# Mutating an antibody Fv at its interface with a bacterial ester cyclase

The surface that the Fv covers on its target, an ester cyclase from a Bacteroidota bacterium, is formed by helical segments and neighbouring loops. It is largely polar and charged, with nonpolar patches supplied by an isoleucine and two prolines.

Target sequence: MSANDILKLHEAVIDSWNRHDTKKFATYVDENVVWYDIGSPEAIRGKAGAEEFLNGWITGFPDFTMKTLNTVVADDKIAVELEFSGTNTGPLKVGDQPEISATNKKVKNRGCYFGKVKNGKFIEVRSYPDLAGMMMQLGLMEIHEAHA

Starting Fv: VH: DVQLQESGPSLVKPSQTLSLTCSVTGDSIDSRGWSWIRKFPGNRLEYMGYVSQTGTTYYNPSLKSRISITRDTSKNQYYLDLNSVTTEDTATYYCANQFLEYWGQGTLVTVSA VL: DIVLTQSPATLSVTPGNSVSLSCRASQSVLSQLHWYQQKSHESPRLLIKYAKFRESGIPSRFRGRGRGTRFRLSINSVETEDFGMYFCQQNYDGDVTFGGGTKLEIK

Predicted starting complex, target first:
Amino acid sequence: MSANDILKLHEAVIDSWNRHDTKKFATYVDENVVWYDIGSPEAIRGKAGAEEFLNGWITGFPDFTMKTLNTVVADDKIAVELEFSGTNTGPLKVGDQPEISATNKKVKNRGCYFGKVKNGKFIEVRSYPDLAGMMMQLGLMEIHEAHA
Amino acid sequence: DVQLQESGPSLVKPSQTLSLTCSVTGDSIDSRGWSWIRKFPGNRLEYMGYVSQTGTTYYNPSLKSRISITRDTSKNQYYLDLNSVTTEDTATYYCANQFLEYWGQGTLVTVSA
Amino acid sequence: DIVLTQSPATLSVTPGNSVSLSCRASQSVLSQLHWYQQKSHESPRLLIKYAKFRESGIPSRFRGRGRGTRFRLSINSVETEDFGMYFCQQNYDGDVTFGGGTKLEIK
């Protein structure tokens, strides 16, 4: 695949997430995709796993949107910096923690992902949302004043 | 507060093009996506399609050869064109935002000879 | 297309009693199922998003539940203002579809 083809794949994924089109999103990942999200205790696997991961985000943030800030493509890999925003009007599940009730707070947050592409589909993803930043914006985490 | 208002003809003859306008206030037309929905006699709702914040479109496959959704960011409006209408296109037409949270009041369009 | 089947088609109830409306999807839509109310001469109003989360300003007597293919909307202690049409809607795929509706009417 060309670098332009990989960039188009990324933009199609972002579009599907911004439309909350879970079925379309699943077409951009390989049926054996492995997805290591830093906030998830276990690897996310396959189309069904990818769908559930998207569903978790849009359930917690029903107005969830994101935009691409930066991209780097080399060979069969892409690295992307993203900004995402939403209002937490639904429940959140983070790692092994108990489900968190909606806080009704807005977030504007960043993250990045690294993807490996084969045959026009993602075969491996590593994602790094800024979970600490998100949790602080939601009022669920504080840094103690010892640092002031 | 976001408000949407449909406008256009209430009567269209068969084989003509149905053209409707949605005027948006309280939000910029290019800040999010916008949809058209219709409700037939007998209370059946049909999603017609959508224009994204960047201007790309999605159309219900059942309408794909007949439908066009466009926008004019300078007027803060978006539009529905439905070609080659028949009496089966008689419905109340609604505009709405992308996730169908805010709806216009609807406009009844009758297709009749 | 994902077909949403609502039952019953009509539900007659005396105000003060509780009801449950059903929506069945022809395939899994995960949690991407939403509920709308439409009263006579009004536009549809979003009640419940993502199966169970009430939209801002919706009374707590409305409650949604379900995941996958089977969903329900409950209205505890129906009030006279609740009569009208109720529709479910899915956006799991880009071919957004609605159920056929349930008419809630006074008994």
């Amino acid at each position: 695949m060309s670098a332009n083809d990989i960039l188009k794949l990324h933009e199609a994924v972002i579009d599907s997430w911004n439309r909350h089109d879970t079925k379309k999103f699943a077409t951009y990942v390989d049926e054996n995709v492995v997805w290591y999200d830093i906030g998830s205790p276990e690897a996310i696997r396959g189309k069904a796993g990818a769908e559930e991961f998207l569903n978790g985000w849009i359930t917690g943030f029903p107005d969830f949107t994101m935009k691409t800030l930066n991209t780097v493509v080399a060979d069969d890999k892409i690295a992307v910096e993203l900004e995402f925003s939403g209002t937490n009007t639904g429940p959140l599940k983070v790692g092994d923690q108990p489900e968190i009730s909606a806080t009704n707070k807005k977030v504007k947050n960043r993250g990045c992902y690294f993807g490996k592409v084969k045959n026009g589909k993602f075969i491996e993803v590593r994602s790094y949302p800024d979970l600490a930043g998100m949790m602080m914006q939601l009022g669920l985490m504080e840094i103690h004043e010892a640092h002031a | 507060d976001v408000q949407l208002q449909e406008s256009g003809p209430s009567l269209v003859k068969p084989s003509q093009t149905l053209s409707l306008t949605c005027s948006v206030t309280g939000d910029s037309i290019d800040s999010r996506g916008w949809s058209w929905i219709r409700k037939f006699p007998g209370n059946r709702l049909e999603y017609m399609g959508y224009v994204s914040q960047t201007g790309t479109t999605y159309y219900n496959p059942s309408l794909k050869s007949r439908i066009s959704i466009t926008r004019d960011t300078s007027k803060n409006q978006y539009y529905l064109d439905l070609n080659s209408v028949t009496t089966e296109d008689t419905a109340t037409y609604y505009c709405a935002n992308q996730f169908l949270e805010y709806w216009g009041q609807g406009t009844l369009v009758t297709v009749s000879a | 297309d994902i077909v949403l089947t609502q039952s019953p088609a009509t539900l007659s109830v005396t105000p003060g009693n509780s009801v449950s409306l059903s929506c069945r999807a022809s395939q899994s839509v995960l949690s991407q199922l939403h509920w709308y109310q439409q009263k006579s001469h009004e536009s549809p109003r979003l009640l419940i998003k993502y199966a169970k989360f009430r939209e801002s300003g919706i009374p707590s007597r409305f409650r949604g539940r379900g995941r996958g293919t089977r969903f329900r909307l409950s209205i505890n202690s129906v009030e006279t203002e609740d009569f009208g049409m109720y529709f479910c809607q899915q956006n799991y795929d880009g071919d957004v579809t609605f159920g056929g509706g349930t008419k809630l009417e006074i008994k």

All structures and effects on binding come from a structure prediction model's assessment of the interface, not from measurement. Numbering is sequential along each chain. Binder residues carry the prefix VH or VL, and unprefixed residues belong to the target.

Initially, VH meets R19 and H20, while VL spreads across H20 to K23, the helical face from E51 to T59, and the loops bearing P62 and P91. Each mutant is made from, and compared with, the best design so far, called the incumbent.

## VL S31T/D93S

VL S31T/D93S is predicted to bind more tightly and becomes the incumbent. In CDR-L1, threonine adds a methyl group while keeping the hydrogen bond to N55. In CDR-L3, serine still rests against K23 but gives up aspartate's salt bridge. Removing a negative charge near D21 might compensate, although neither mutation is tested alone and the contacts do not clearly explain the gain.

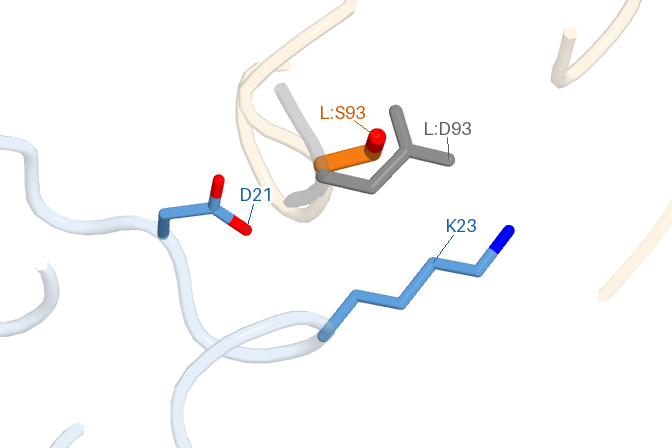
VL D93S beside D21 and K23, with the old side chain in gray, the new one in orange and target residues in blue. Each close-up shows one of several predicted models, with close polar atoms joined by dashes; the discussion ignores those that don't recur across predictions.

## VL N91S/V96L

Predicted binding is unchanged by VL N91S/V96L, and the incumbent stays. Both CDR-L3 positions are peripheral: VL 91 only grazes H20 with either side chain, and VL 96 has no lasting target contact. Elsewhere, VH F99 loses its packing against R19 without evident cost.

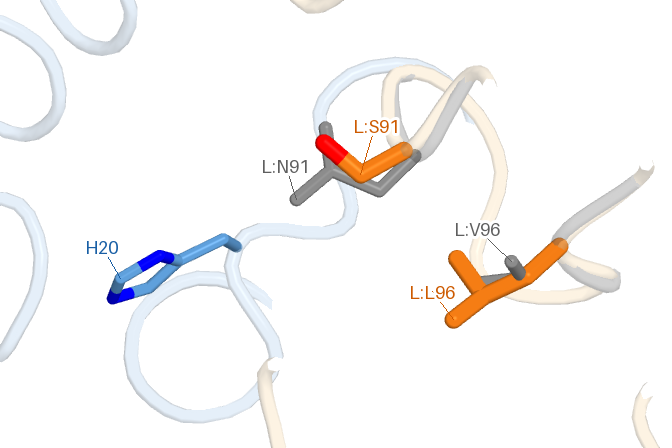
VL N91S/V96L, shown with target H20.

## VH F99A

VH F99A is expected to reduce affinity and is discarded. The CDR-H3 phenylalanine lies against R19 and H20, whereas alanine merely brushes P62. The likely cost is the loss of a broad aromatic surface, well suited to covering arginine and histidine side chains.

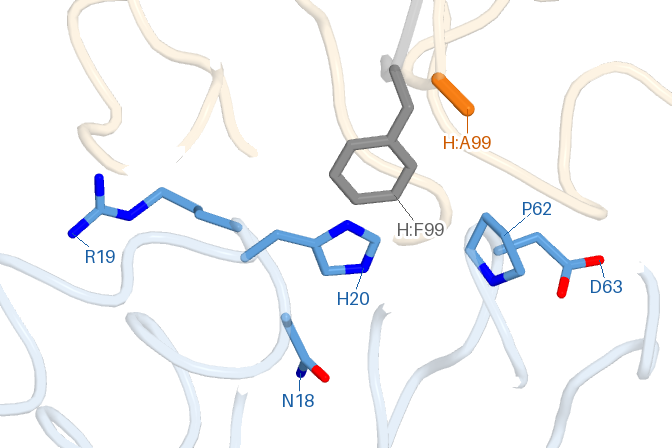
VH F99A amid target N18, R19, H20, P62 and D63.

## VH Y50R

VH Y50R is predicted to bind far more weakly and is rejected. The CDR-H2 tyrosine packs against R19, so arginine here would plausibly bring two positive charges together. This remains an inference, because the mutant cannot be placed reliably on the target.

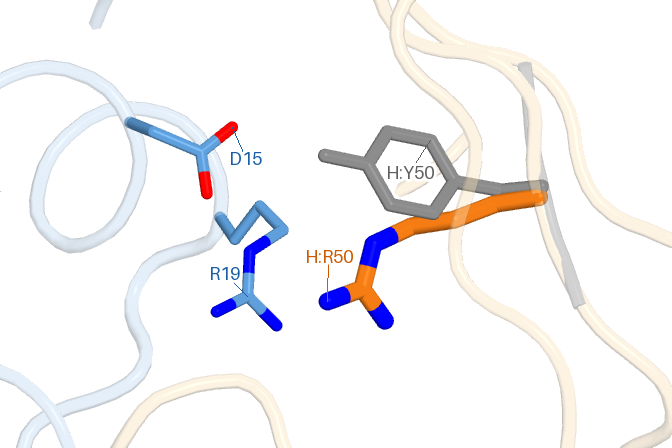
VH Y50R laid onto the incumbent's pose, with target D15 and R19.

## VH T56D

VH T56D leaves predicted binding essentially as it was and is not retained. Neither threonine nor aspartate at this CDR-H2 position engages the target steadily, so the added charge has no apparent partner.

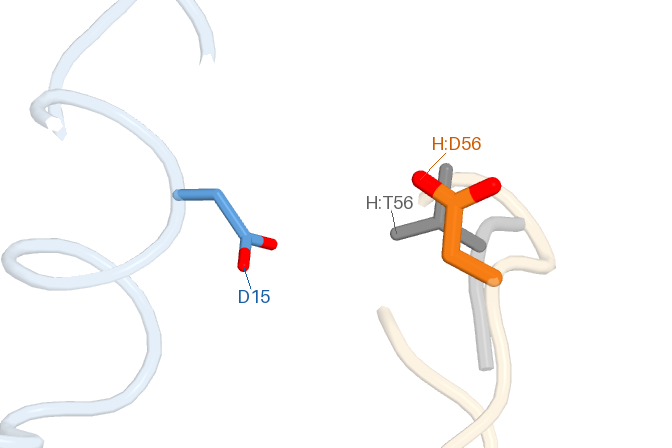
VH T56D, shown with target D15.

## VL Y50P

VL Y50P is expected to bind about as well as the incumbent, which remains in place. The CDR-L2 tyrosine hydrogen-bonds to H20 and covers I58, T59 and P62. Proline keeps only the T59 contact, and VL F53 loses its own contact with that residue. The structures do not explain why so much can be given up so cheaply.

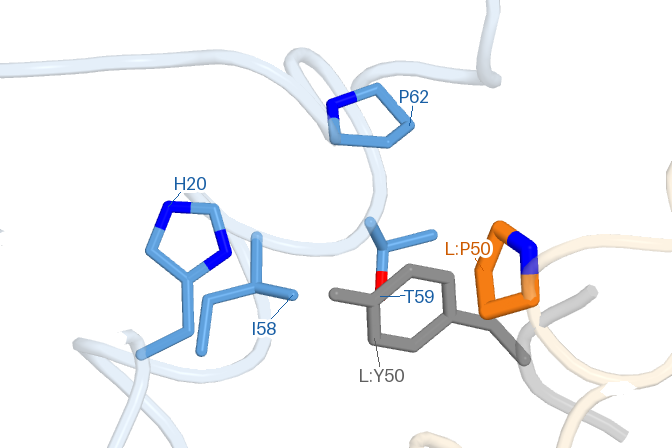
VL Y50P with target H20, I58, T59 and P62.

## VL F53I

VL F53I is predicted to strengthen binding and joins VL S31T/D93S in the incumbent. Phenylalanine at this CDR-L2 position spans T59 and P91, while isoleucine settles against G90 and P91. A smaller side chain may be easier to accommodate beside this glycine and proline loop than a rigid aromatic ring.

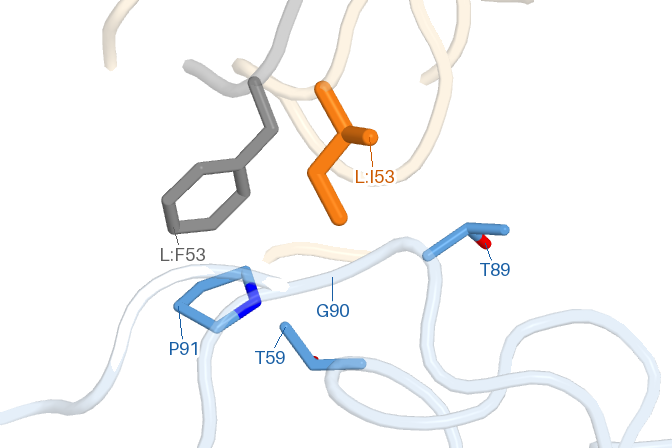
VL F53I with target T59, T89, G90 and P91.

## VL G94S

With VL G94S, predicted binding is unchanged, so glycine stays. Serine preserves the CDR-L3 backbone hydrogen bond to D21 and adds side-chain bonds to R19 and D21. These may do little more than replace bonds that the same groups would make with water.

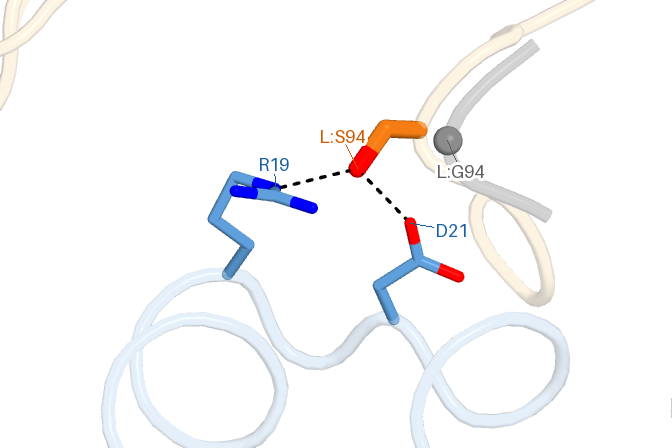
VL G94S beside target R19 and D21.

## VL Y92F

VL Y92F is not expected to alter affinity appreciably and is not adopted. Phenylalanine retains the CDR-L3 backbone pairing with T22 and K23, along with packing against both and against E51. The hydrogen bond to E51 disappears with the hydroxyl, while VL L30 gains contact with E52. The hydroxyl therefore seems dispensable.

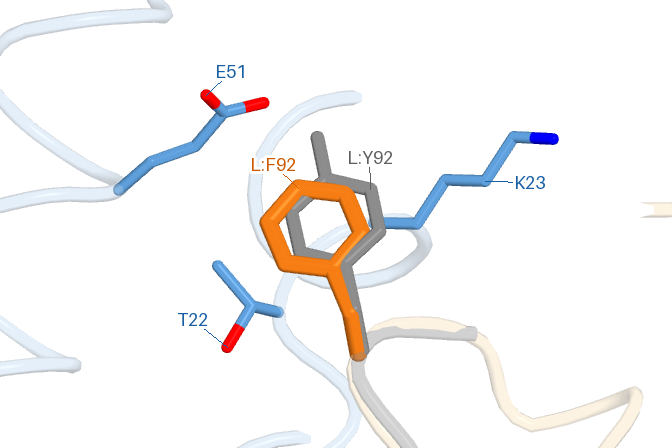
VL Y92F with target T22, K23 and E51.

## VH F99Y/VL S93G

The VH F99Y/VL S93G mutant is expected to be a weaker binder and is set aside. Tyrosine keeps the H20 contact, reaches P62 and D63, and hydrogen-bonds to the backbone of N18 and F64. Glycine, however, only skims D21 and K23, where serine packed against the lysine.

Elsewhere, VL L30 parts from N55, VL I53 parts from G90, and VL Y50 loses its hydrogen bond to H20. The added hydroxyl may shift the Fv, or glycine may loosen CDR-L3; the two effects cannot be separated.

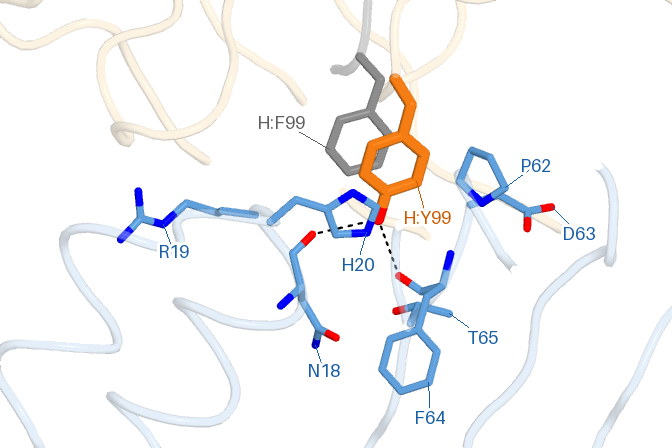
VH F99Y among target N18, R19, H20, P62, D63, F64 and T65.

## VL I53S

Predicted binding holds steady with VL I53S, and isoleucine is kept. Serine makes only glancing contact with T89, G90 and P91, in place of isoleucine's packing against the latter two. The earlier gain at this position may thus owe more to removing phenylalanine than to anything isoleucine adds.

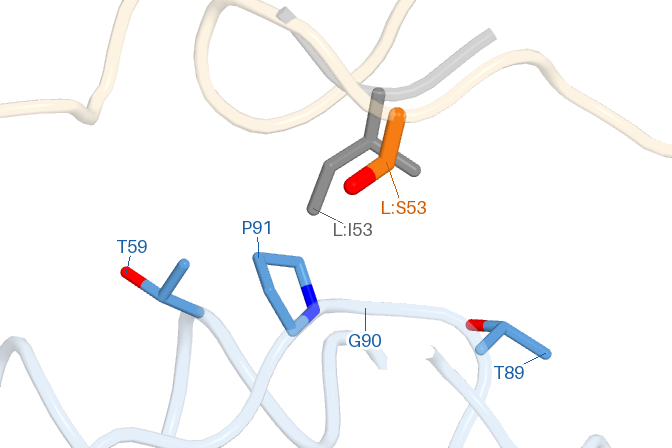
VL I53S with target T59, T89, G90 and P91.

## VL I53M/Y92F

VL I53M/Y92F is predicted to bind much like the incumbent and does not replace it. Methionine covers G90 and P91 as isoleucine does. Phenylalanine maintains the backbone bonds and packing at T22 and K23, but here loses E51 altogether. VL L30 picks up E52, and VL K49 no longer rests on P62. Both mutated sites again appear tolerant.

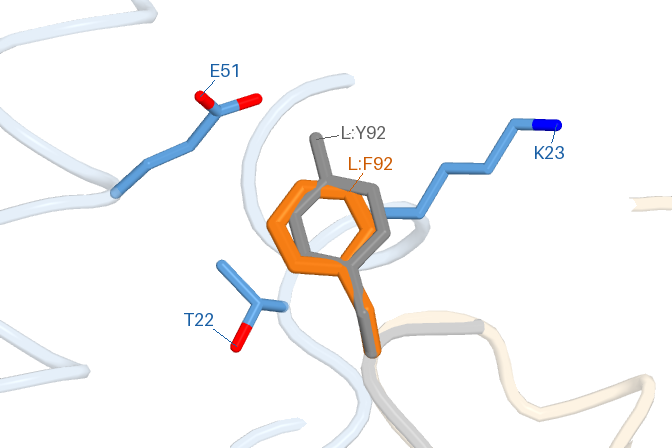
VL Y92F in the double mutant, with target T22, K23 and E51.

## VH I29V/VL V29I

No clear change in affinity is expected from VH I29V/VL V29I, and neither mutation is kept. These conservative exchanges in CDR-H1 and CDR-L1 involve residues that make no persistent contact with the target before or after.

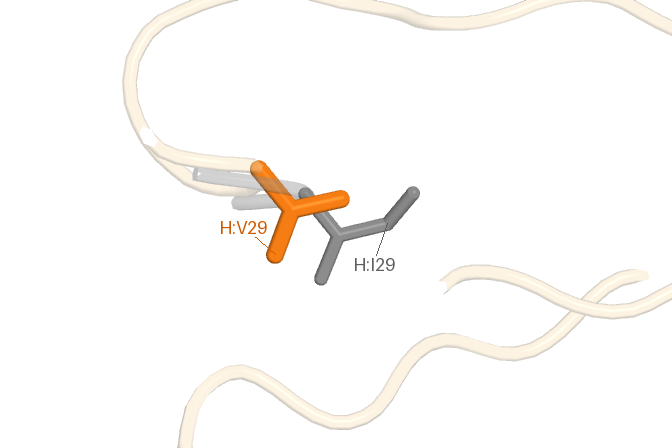
VH I29V, with no target residue near enough to be drawn.

## VL Q32A

VL Q32A is predicted to weaken binding, so glutamine remains. This CDR-L1 residue hydrogen-bonds to T22 and the H20 backbone while lying against I58, linking two segments of the target. Alanine loses these interactions and scarcely reaches N55. A new contact between VH Y58 and R19 apparently fails to compensate.

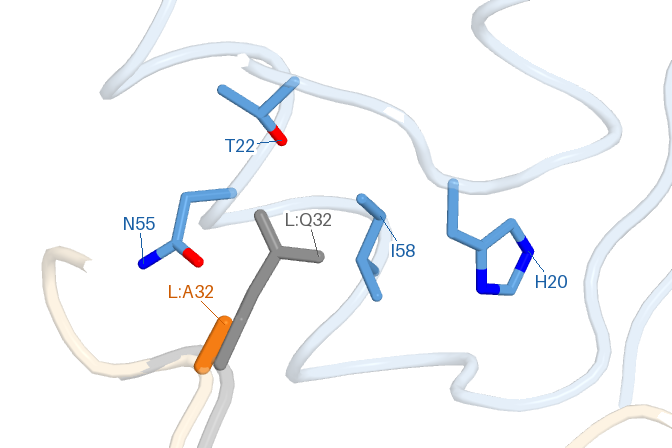
VL Q32A with target H20, T22, N55 and I58.

## VL T31S/S93D

Predicted binding is about the same for VL T31S/S93D, and the incumbent stands. Serine hydrogen-bonds to T59 as well as N55. Aspartate recovers the K23 salt bridge but sits near the negatively charged D21, so attraction and repulsion may offset each other. This mutant reverses the first pair of mutations, now in the presence of VL I53, which suggests that their benefit is modest or depends on context.

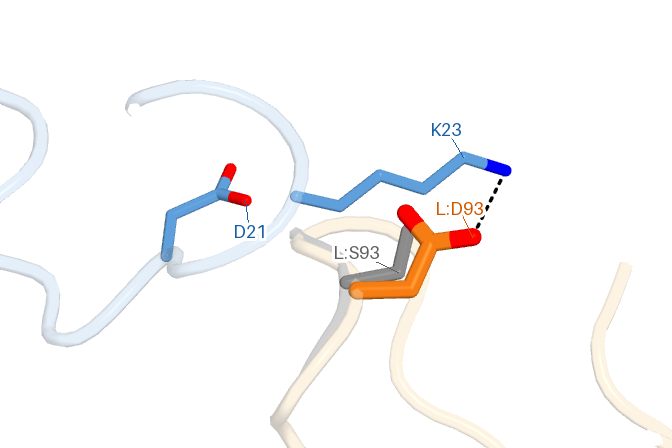
VL S93D beside target D21 and K23.

## VH Y50N/VL S93D

VH Y50N/VL S93D is expected to match the incumbent in affinity and is not carried forward. Asparagine replaces tyrosine's packing against R19 with a hydrogen bond, and VH T56 also bonds to that arginine. Aspartate again pairs with K23 while lying close to D21. In this combination, polar contacts to R19 seem able to substitute for the ring.

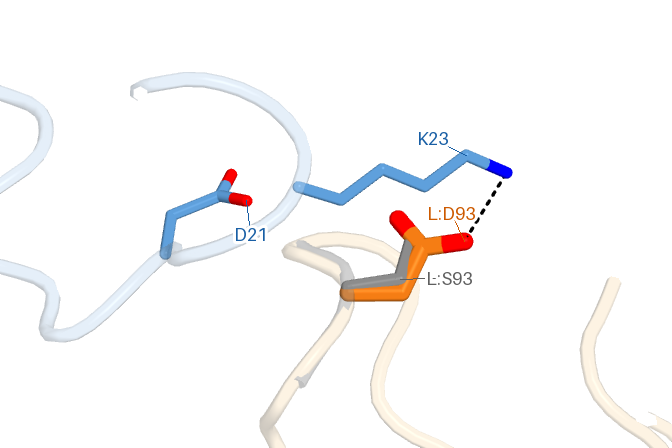
VL S93D in this double mutant, with target D21 and K23.

## What the target asks of a binder

The best design overall is VL S31T/F53I/D93S, with VH unchanged. It is predicted to bind more tightly than the starting Fv, and its interface is modelled with confidence.

Final Fv: VH: DVQLQESGPSLVKPSQTLSLTCSVTGDSIDSRGWSWIRKFPGNRLEYMGYVSQTGTTYYNPSLKSRISITRDTSKNQYYLDLNSVTTEDTATYYCANQFLEYWGQGTLVTVSA VL: DIVLTQSPATLSVTPGNSVSLSCRASQSVLTQLHWYQQKSHESPRLLIKYAKIRESGIPSRFRGRGRGTRFRLSINSVETEDFGMYFCQQNYSGDVTFGGGTKLEIK

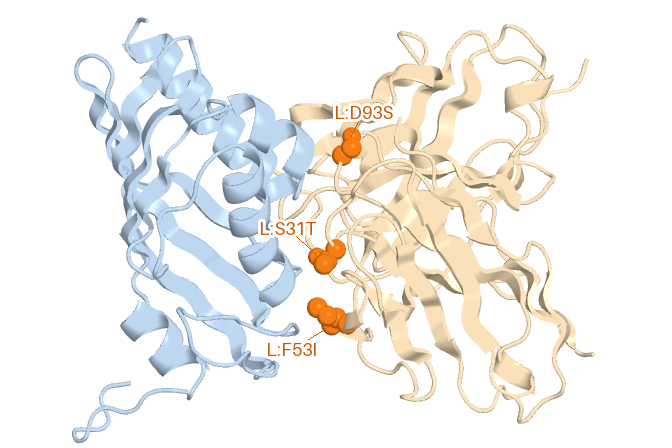
The whole final complex, with the target in pale blue, the binder in pale orange and the side chains of VL S31T/F53I/D93S as orange spheres.

The predictions favor a binder anchored around R19, H20 and T22, with phenylalanine at VH 99 covering H20 and glutamine at VL 32 linking H20 and T22 to I58. Opposite R19, they favor a neutral partner at VH 50: tyrosine, or possibly asparagine. VL 92 pairs with the backbone of T22 and K23 as either tyrosine or phenylalanine. The salt bridge from VL R67 to E52 persists, but its contribution is untested.

Beside G90 and P91, the predictions prefer isoleucine to phenylalanine at VL 53, with serine and methionine also tolerated. Threonine at VL 31 and serine at VL 93 are a less certain, joint preference. The changes to avoid are arginine at VH 50 above all, alanine at VH 99 or VL 32, and the combination VH F99Y/VL S93G. Extra hydrogen bonds to this polar surface do not by themselves ensure tighter predicted binding.